Nanobody replacements against a HicA family toxin

The target was a type II toxin-antitoxin system HicA family toxin from Eubacteriales, possibly a single domain of it.

Target sequence: MISSYSDLDRVCKALGLEKKPVKKGHIWKGFANGKYVWIVVHHNNDGRNIPTGTFRQYVRKLGFNNPEEYFNFLKNL

Starting nanobody (VHH), numbered sequentially along the chain: QVQLQESGGGLVQPGGSLRLSCAASGSISSYNTTGWYRQPPGKQREWVATILRSGSTVYADSVKGRFAISRDNAKNTVYLQMNDLKPEDTAVYYCNANKPSEGSWGQGTQVTVSS

Predicted structure:
């Protein structure tokens, strides 16, 4: 299962997180899924795949138990 | 900060149904996500279902097709209809509501599925 930065953007928007631009990318921040989220993304909304280790960190930070829950959330948007 | 209070838990036999309610002390229409989590005995709390501000719903695989989350903005209440309950659904169920500046949890309600 592979996620793109575009997919992540869709998930973060659906969760209602705030997007804050920084020099080389952006930050997603705010409360979601029962926890405070602070995610730095060095890419813009493109179709490139997120590296596996980075992706697993995003999943955990977003409050999903595992990548499967993330993909279930994504596919139902 | 909104206060959340769950109700509707109890003891039920396998195959039975329960409806959980989560009453909010203020407007829930401004929250980006409202959802249900559960903590089974001896396990970590896990995500169950979310309803988005748009009304879209998402479910964990273990409950999809059996549980339905819904929201009544006029009553500031979110519901979890649980059907075809199984022993593995036994847990304390928590309600949660989030917006960027604020995240709130309820106190939990016990659901026990046992014959």
């Amino acid at each position: 299962m592979i996620s793109s930065y575009s997919d992540l953007d869709r998930v973060c928007k659906a969760l209602g997180l705030e997007k804050k631009p920084v020099k080389k990318g952006h930050i997603w921040k705010g409360f979601a899924n029962g926890k405070y989220v602070w995610i730095v993304v060095h890419h813009n909304n493109d179709g490139r795949n997120i590296p596996t280790g980075t992706f697993r960190q995003y999943v955990r930070k977003l409050g999903f138990n595992n990548p499967e829950e993330y993909f279930n959330f994504l596919k139902n948007l | 900060q909104v206060q959340l209070q769950e109700s509707g838990g109890g003891l039920v036999q396998p195959g039975g149904s329960l409806r959980l309610s989560c009453a909010a002390s203020g407007s829930i229409s401004s929250y980006n996500t409202t959802g249900w989590y559960r903590q089974p005995p001896g396990k970590q709390r896990e995500w169950v279902a979310t309803i988005l501000r748009s009304g879209s719903t998402v479910y964990a695989d273990s409950v999809k097709g059996r549980f339905a989350i819904s929201r009544d903005n006029a009553k500031n209440t979110v519901y979890l209809q649980m059907n075809d309950l199984k022993p593995e659904d036994t847990a304390v169920y928590y309600c949660n509501a989030n917006k960027p500046s604020e995240g709130s949890w309820g106190q939990g309600t016990q659901v026990t599925v046992s014959s």

Nothing was measured experimentally; all structures and binding effects are computational predictions.

1. The first candidate carried Y59T in the binder's CDR2, where Y59 had no steady contact with the target. Predicted engagement of the target by the Y59T variant intensified, and it became the current lead. T59 made no steady contact either, so the contacts did not explain the gain.

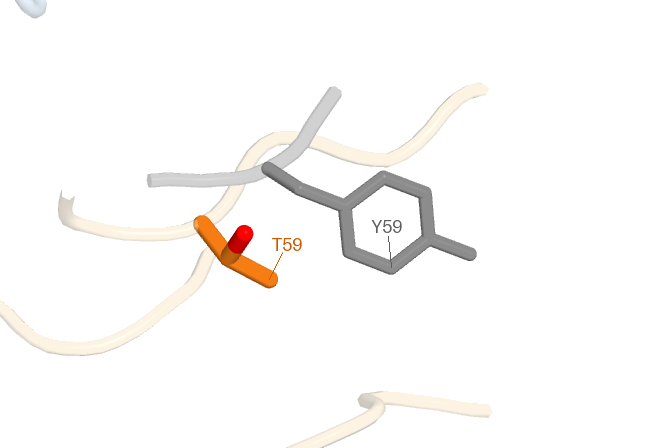
Y59T, with the old side chain in gray and the new one in orange; target residues, blue in the close-ups, are too distant to be drawn here. Here and below, any dashes link polar atoms that lie close in one sampled model; only those that persist from model to model count as bonds in the text.

2. S101I replaced a CDR3 serine that only grazed target F31. The variant was predicted to bind less strongly than the current lead and was dropped. I101 also just brushed F31, while the binder's neighboring P100 lost its packing against target E18. The branched side chain may have unsettled the loop without adding a useful contact.

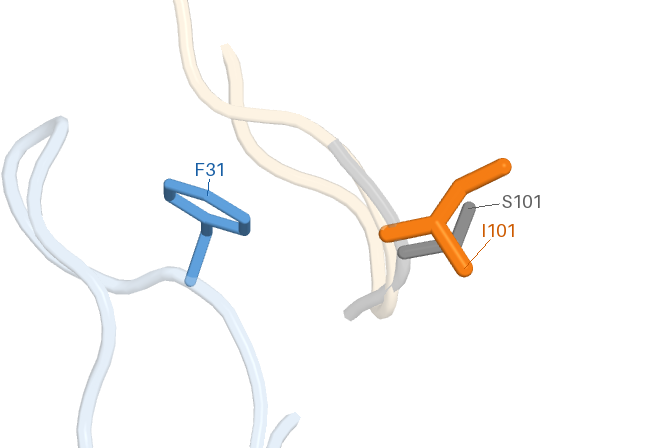
S101I beside target F31.

3. N98L changed a CDR3 asparagine that rested against target F31 and A32. The predicted effect on binding was strongly unfavorable, and N98 stayed. Leucine kept that packing, and binder W105 gained contact with target N33. However, the hydrogen bonds from binder N32 to the backbone of target G16, and between the backbones of binder P100 and target F31, disappeared. Similar size was apparently not enough, which suggested a role for the polar amide.

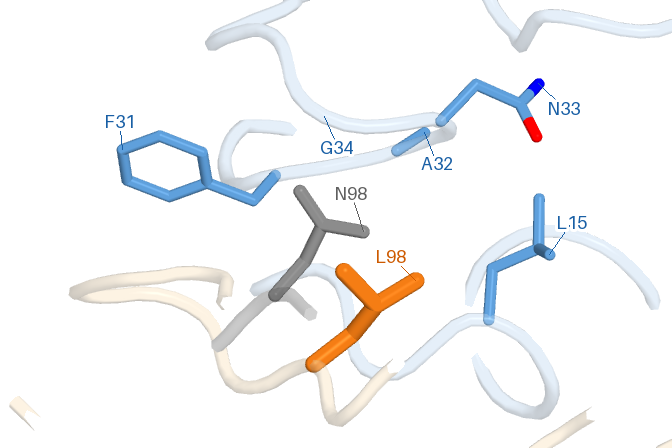
N98L with target L15, F31, A32, N33 and G34.

4. N98A shortened the same asparagine, which lay on target F31 and A32, to a methyl side chain. In terms of predicted binding, this was a step backward from the current lead, and it was not kept. A98 still packed against F31 but no longer against A32. Alanine probably filled too little of the site, and it had no polar group to offer.

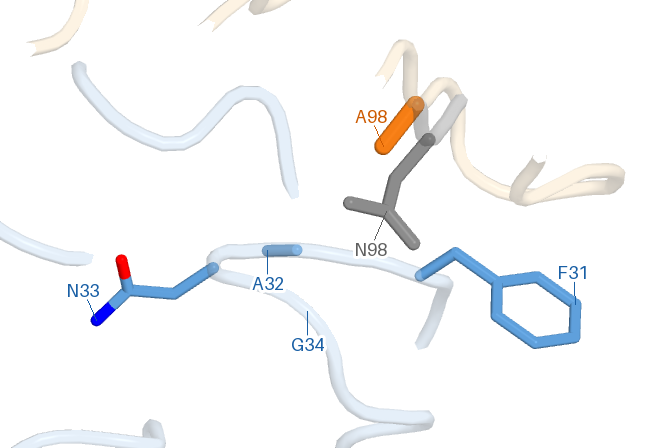
N98A with target F31, A32, N33 and G34.

5. N32W replaced a CDR1 asparagine that lay against target G16 and hydrogen-bonded to its backbone. Relative to the current lead, predicted binding deteriorated sharply, and the candidate was discarded. The complex could not be modelled with confidence, so no contacts were assigned to W32. A plausible reading was that the indole was too large for a close, polar approach to the target backbone.

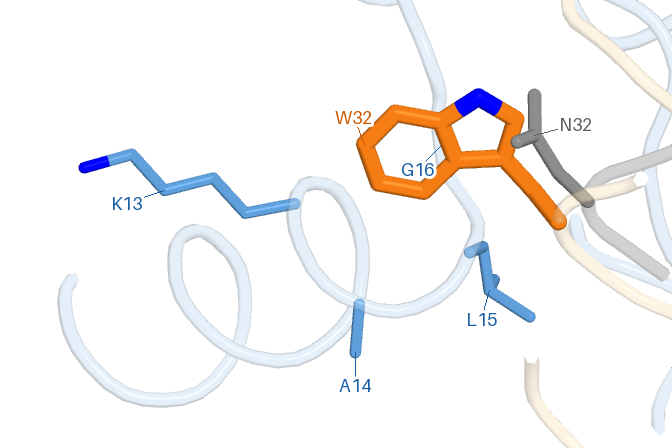
N32W with target K13, A14, L15 and G16.

6. K99M removed the charge from a CDR3 lysine that had only marginal contact with target F31. Predicted engagement of the target waned greatly, and K99 was retained. Methionine touched F31 just as lightly, but the binder shifted on the target, and its P100 lost both the packing on target E18 and the backbone hydrogen bond with F31. Lysine may have helped position the loop despite making little contact itself.

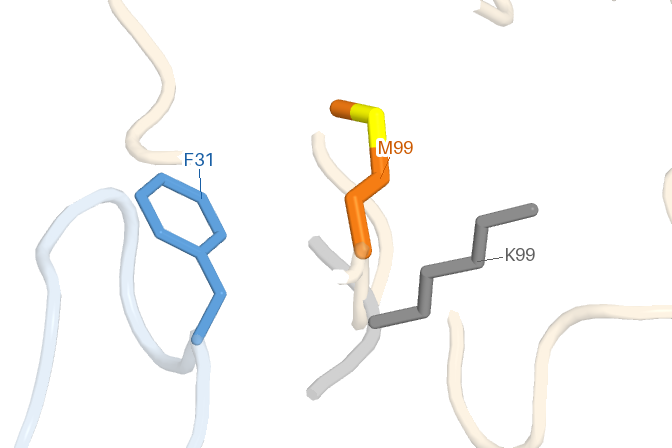
K99M beside target F31.

7. L52F enlarged a CDR2 leucine that packed against target F73. The variant was predicted to bind far less strongly than the current lead and was set aside. F52 lay against target A14 instead. Binder N96 gained packing on target N33, and binder N98 formed hydrogen bonds to the backbone of target N33 and G34, but these did not compensate. The rigid ring probably could not fit where leucine had, forcing a poorer arrangement.

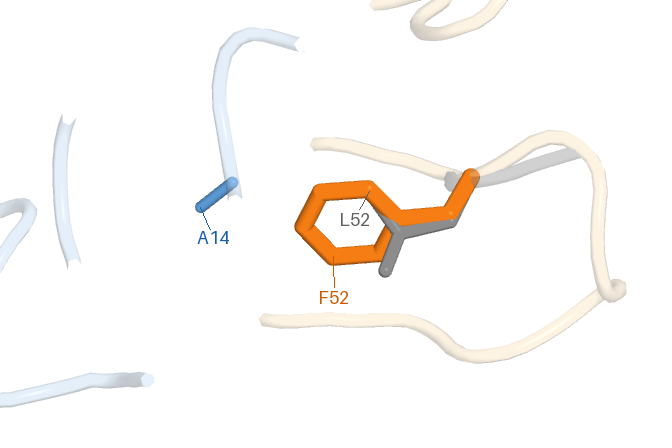
L52F near target A14, with the old binder laid onto the new pose.

8. P100I replaced a CDR3 proline that packed on target E18 and shared a backbone hydrogen bond with target F31. The predicted effect on binding was favorable, and the candidate became the current lead, carrying Y59T with it. I100 preserved both interactions. In addition, binder K99 formed a backbone hydrogen bond with F31, and binder N98 bonded to the backbone of target G34. Removing the proline ring likely let the loop settle more closely along the target backbone while keeping a nonpolar side chain in place.

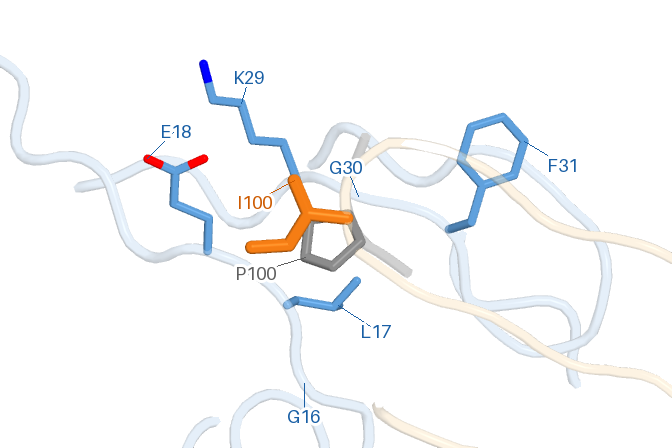
P100I with target G16, L17, E18, K29, G30 and F31.

9. T50L changed a CDR2 threonine that scarcely reached target F73. In terms of predicted binding, it was an improvement over the current lead, and it was carried forward with Y59T and P100I. L50 packed against F73. In the binder framework, Y37 gained packing on target N33, while W47 packed on target F64 and hydrogen-bonded to the backbone of target E69. A hydrogen bond from the backbone of binder T59 to target N76 was lost. The longer, nonpolar leucine probably suited the aromatic ring better and helped seat the nearby framework.

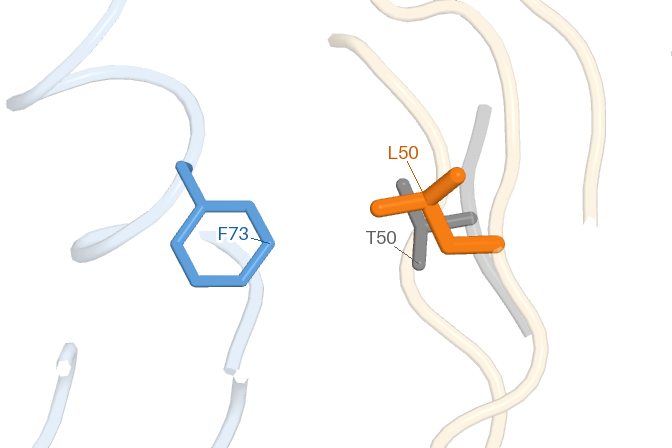
T50L beside target F73.

10. N98G removed the side chain of binder N98, which packed on target F31 and A32 and now also bonded to the backbone of target G34. Relative to the current lead, predicted binding deteriorated severely, so N98 stayed. Glycine only skimmed F31. Binder W105 picked up a hydrogen bond to the G34 backbone, but binder W47 lost its bond to target E69, binder D61 its packing on target K75, and binder I100 its packing on target L17. Taken with leucine and alanine, this suggested that the site needed both the shape and the polarity of asparagine.

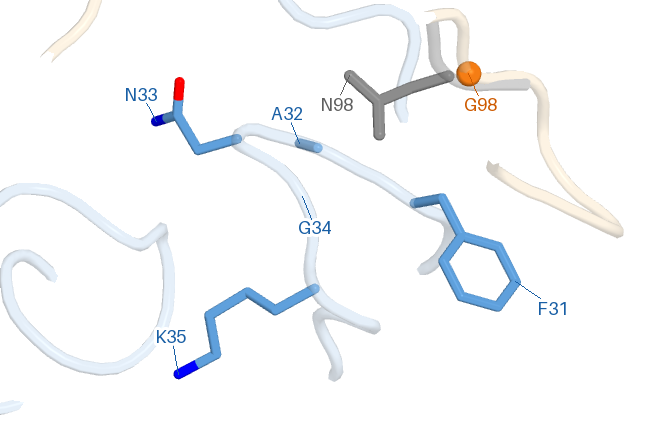
N98G with target F31, A32, N33, G34 and K35.

11. T33P replaced a CDR1 threonine that sat against target L15. Predicted engagement of the target waned markedly, and the replacement was not kept. P33 packed on target F73 instead. Binder N32 lost both its packing and its hydrogen bond at target G16, and binder W47 lost its bond to the backbone of target E69. Proline's constrained backbone may have reshaped CDR1 and pulled N32 out of position.

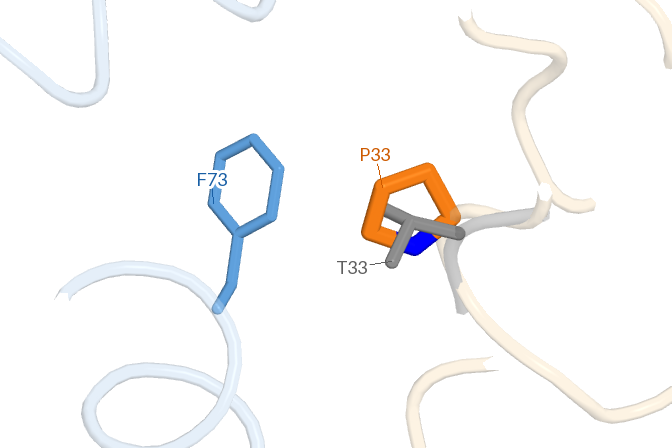
T33P near target F73, with the old binder laid onto the new pose.

12. N96Y enlarged a CDR3 asparagine that, in the current lead, lightly touched target N33 and G34. The variant was predicted to bind less strongly than that lead and was dropped. Y96 packed on G34 and bonded to its backbone, and binder T33 and N98 gained hydrogen bonds to the backbone of target L15 and F31, respectively. Yet packing was lost between binder T33 and target L15, binder L50 and target F73, and binder N98 and target A32. The new bonds seemed not to repay the looser fit.

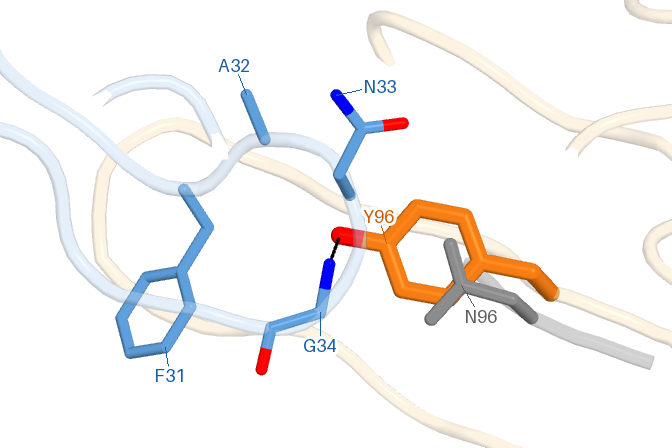
N96Y with target F31, A32, N33 and G34.

13. E102Q neutralized a CDR3 glutamate at the fringe of target F31. There was essentially no predicted effect on binding, and the current lead stood. Q102 made the same faint contact, suggesting that the negative charge contributed little here.

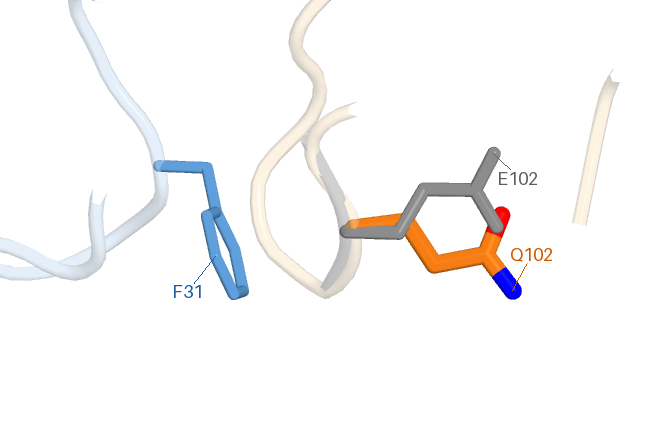
E102Q beside target F31.

14. N32Y put an aromatic ring in place of binder N32, which packed on target G16 and bonded to its backbone. In terms of predicted binding, this was a large step backward from the current lead, and N32 remained. Y32 kept the packing but not the hydrogen bond. Binder L50 lost its packing on target F73, and binder I100 lost both its packing on target G30 and its backbone bond with target F31. As with tryptophan, a bulky ring seemed a poor substitute for a short amide against the backbone.

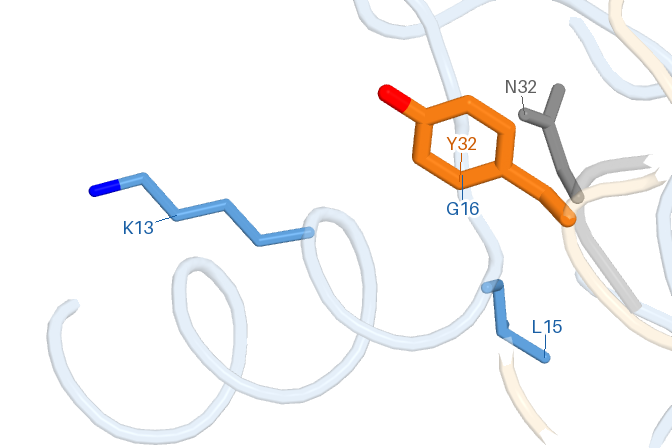
N32Y with target K13, L15 and G16.

15. N96T returned to the binder asparagine that brushed target N33 and G34. Relative to the current lead, predicted binding deteriorated, and the candidate was set aside. T96 had no steady target contact. Binder W47 lost its packing on target F64 and its bond to the backbone of target E69, and binder L50 lost its packing on target F73. Since tyrosine had also disrupted that L50 contact, N96 may have helped set how the binder sat on the target.

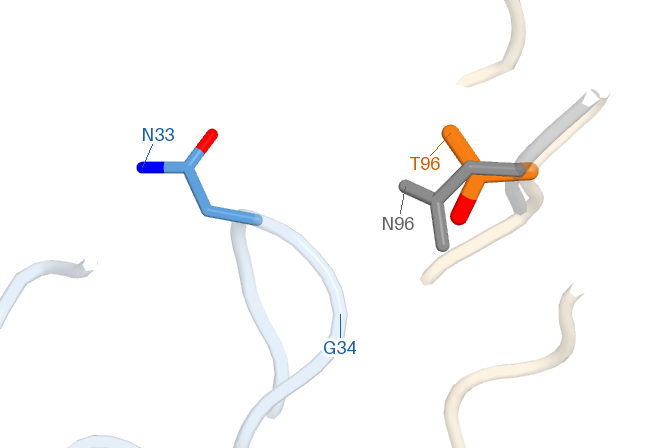
N96T with target N33 and G34.

16. S101Y placed a large side chain at the CDR3 serine that grazed target F31. Predicted engagement of the target persisted about unchanged, and the current lead was kept. Y101 made only glancing contact with target E18, K29, F31 and Y36, while binder I100 lost its packing on target G30. The position evidently had room for a ring, so size alone was unlikely to explain the earlier loss with isoleucine.

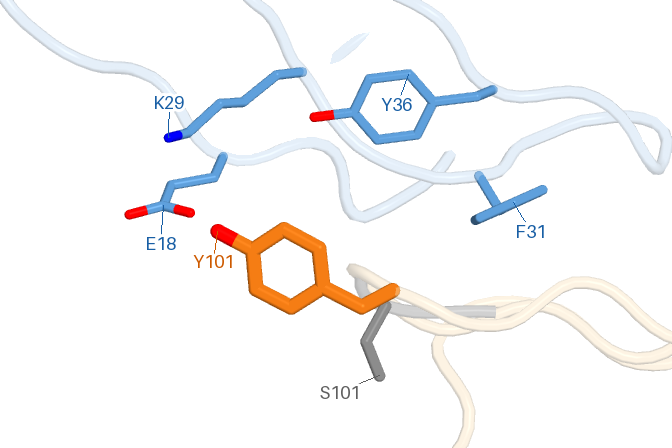
S101Y with target E18, K29, F31 and Y36.

17. K99W replaced binder K99, whose backbone by now hydrogen-bonded to that of target F31. The variant was predicted to bind less strongly than the current lead and was discarded. W99 lost that bond and hardly touched F31, and binder I100 no longer packed on target L17, E18 or G30. Methionine and tryptophan had both dislodged the next residue, consistent with lysine supporting the loop's placement better than a hydrophobic side chain.

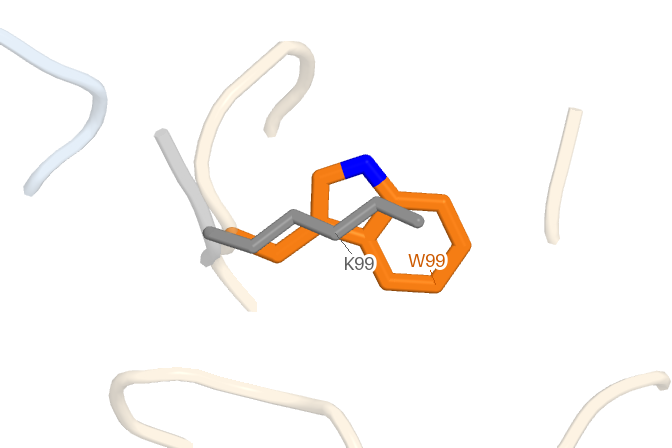
K99W, with no target residue near enough to be drawn.

18. T59Y restored the original CDR2 tyrosine in place of a threonine that was just within reach of target N76. The predicted effect on binding was unfavorable, and T59 stayed. The backbone of Y59 hydrogen-bonded to N76, but binder W47 lost its bond to target E69, binder L50 its packing on target F73, and binder D61 its packing on target K75. This agreed with the first candidate and suggested that threonine helped indirectly, through the placement of nearby residues.

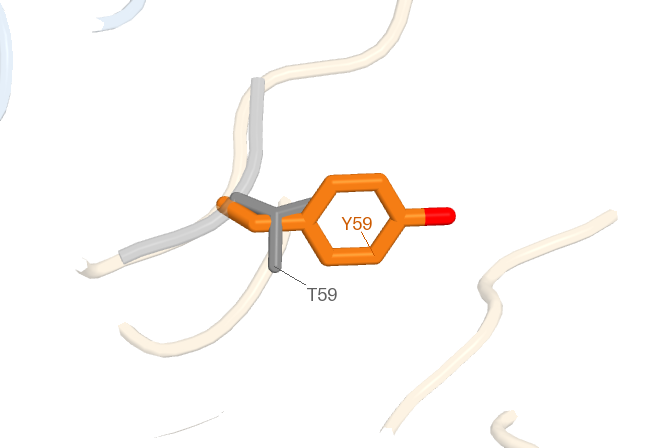
T59Y, with no target residue near enough to be drawn.

The best design overall was candidate 9, which combined Y59T, P100I and T50L. It was predicted to bind far better than the starting nanobody, and its interface was modelled with confidence.

Final sequence: QVQLQESGGGLVQPGGSLRLSCAASGSISSYNTTGWYRQPPGKQREWVALILRSGSTVTADSVKGRFAISRDNAKNTVYLQMNDLKPEDTAVYYCNANKISEGSWGQGTQVTVSS

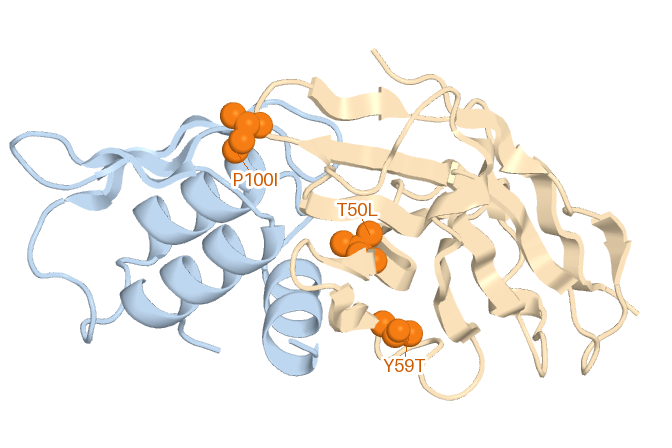
The whole final complex, with the target in pale blue, the binder in pale orange and the side chains that differ from the start as orange spheres.

The predictions favored a binder that combined close polar contacts to the target backbone with moderately sized nonpolar packing. Along target F31 to G34, they favored asparagine at binder position 98, lysine at 99 and isoleucine rather than proline at 100. N98 packed on F31 and A32 and bonded to the G34 backbone. K99 and I100 both paired with the F31 backbone, and I100 also packed on target L17, E18 and G30. In CDR1, the preferred residues were N32, bonded to the backbone of target G16, and T33, resting on target L15.

Target F73 was best served by leucine at binder position 50, alongside binder V58 and W47, while binder L52 ended up against target A14. The framework contributed too: W47 also met target F64, E69 and N72, binder Y37 bonded to target N33, binder W105 packed on target G34, and binder D61 formed a salt bridge with target K75. These framework residues and V58 were never replaced, so their preferences remained untested. Threonine at binder position 59 and asparagine at 96 were favored despite little direct contact.

The predictions argued against aromatic rings at binder positions 32, 52, 59 and 96, proline at 33, threonine at 96, hydrophobic replacements at 99, isoleucine at 101, and every replacement tried at 98. Tyrosine at 101 and glutamine at 102 were tolerated without benefit. Overall, they favored replacements that preserved the CDR1 and CDR3 backbone bonds and the packing on target F73, and a new hydrogen bond did not make up for disturbing those contacts.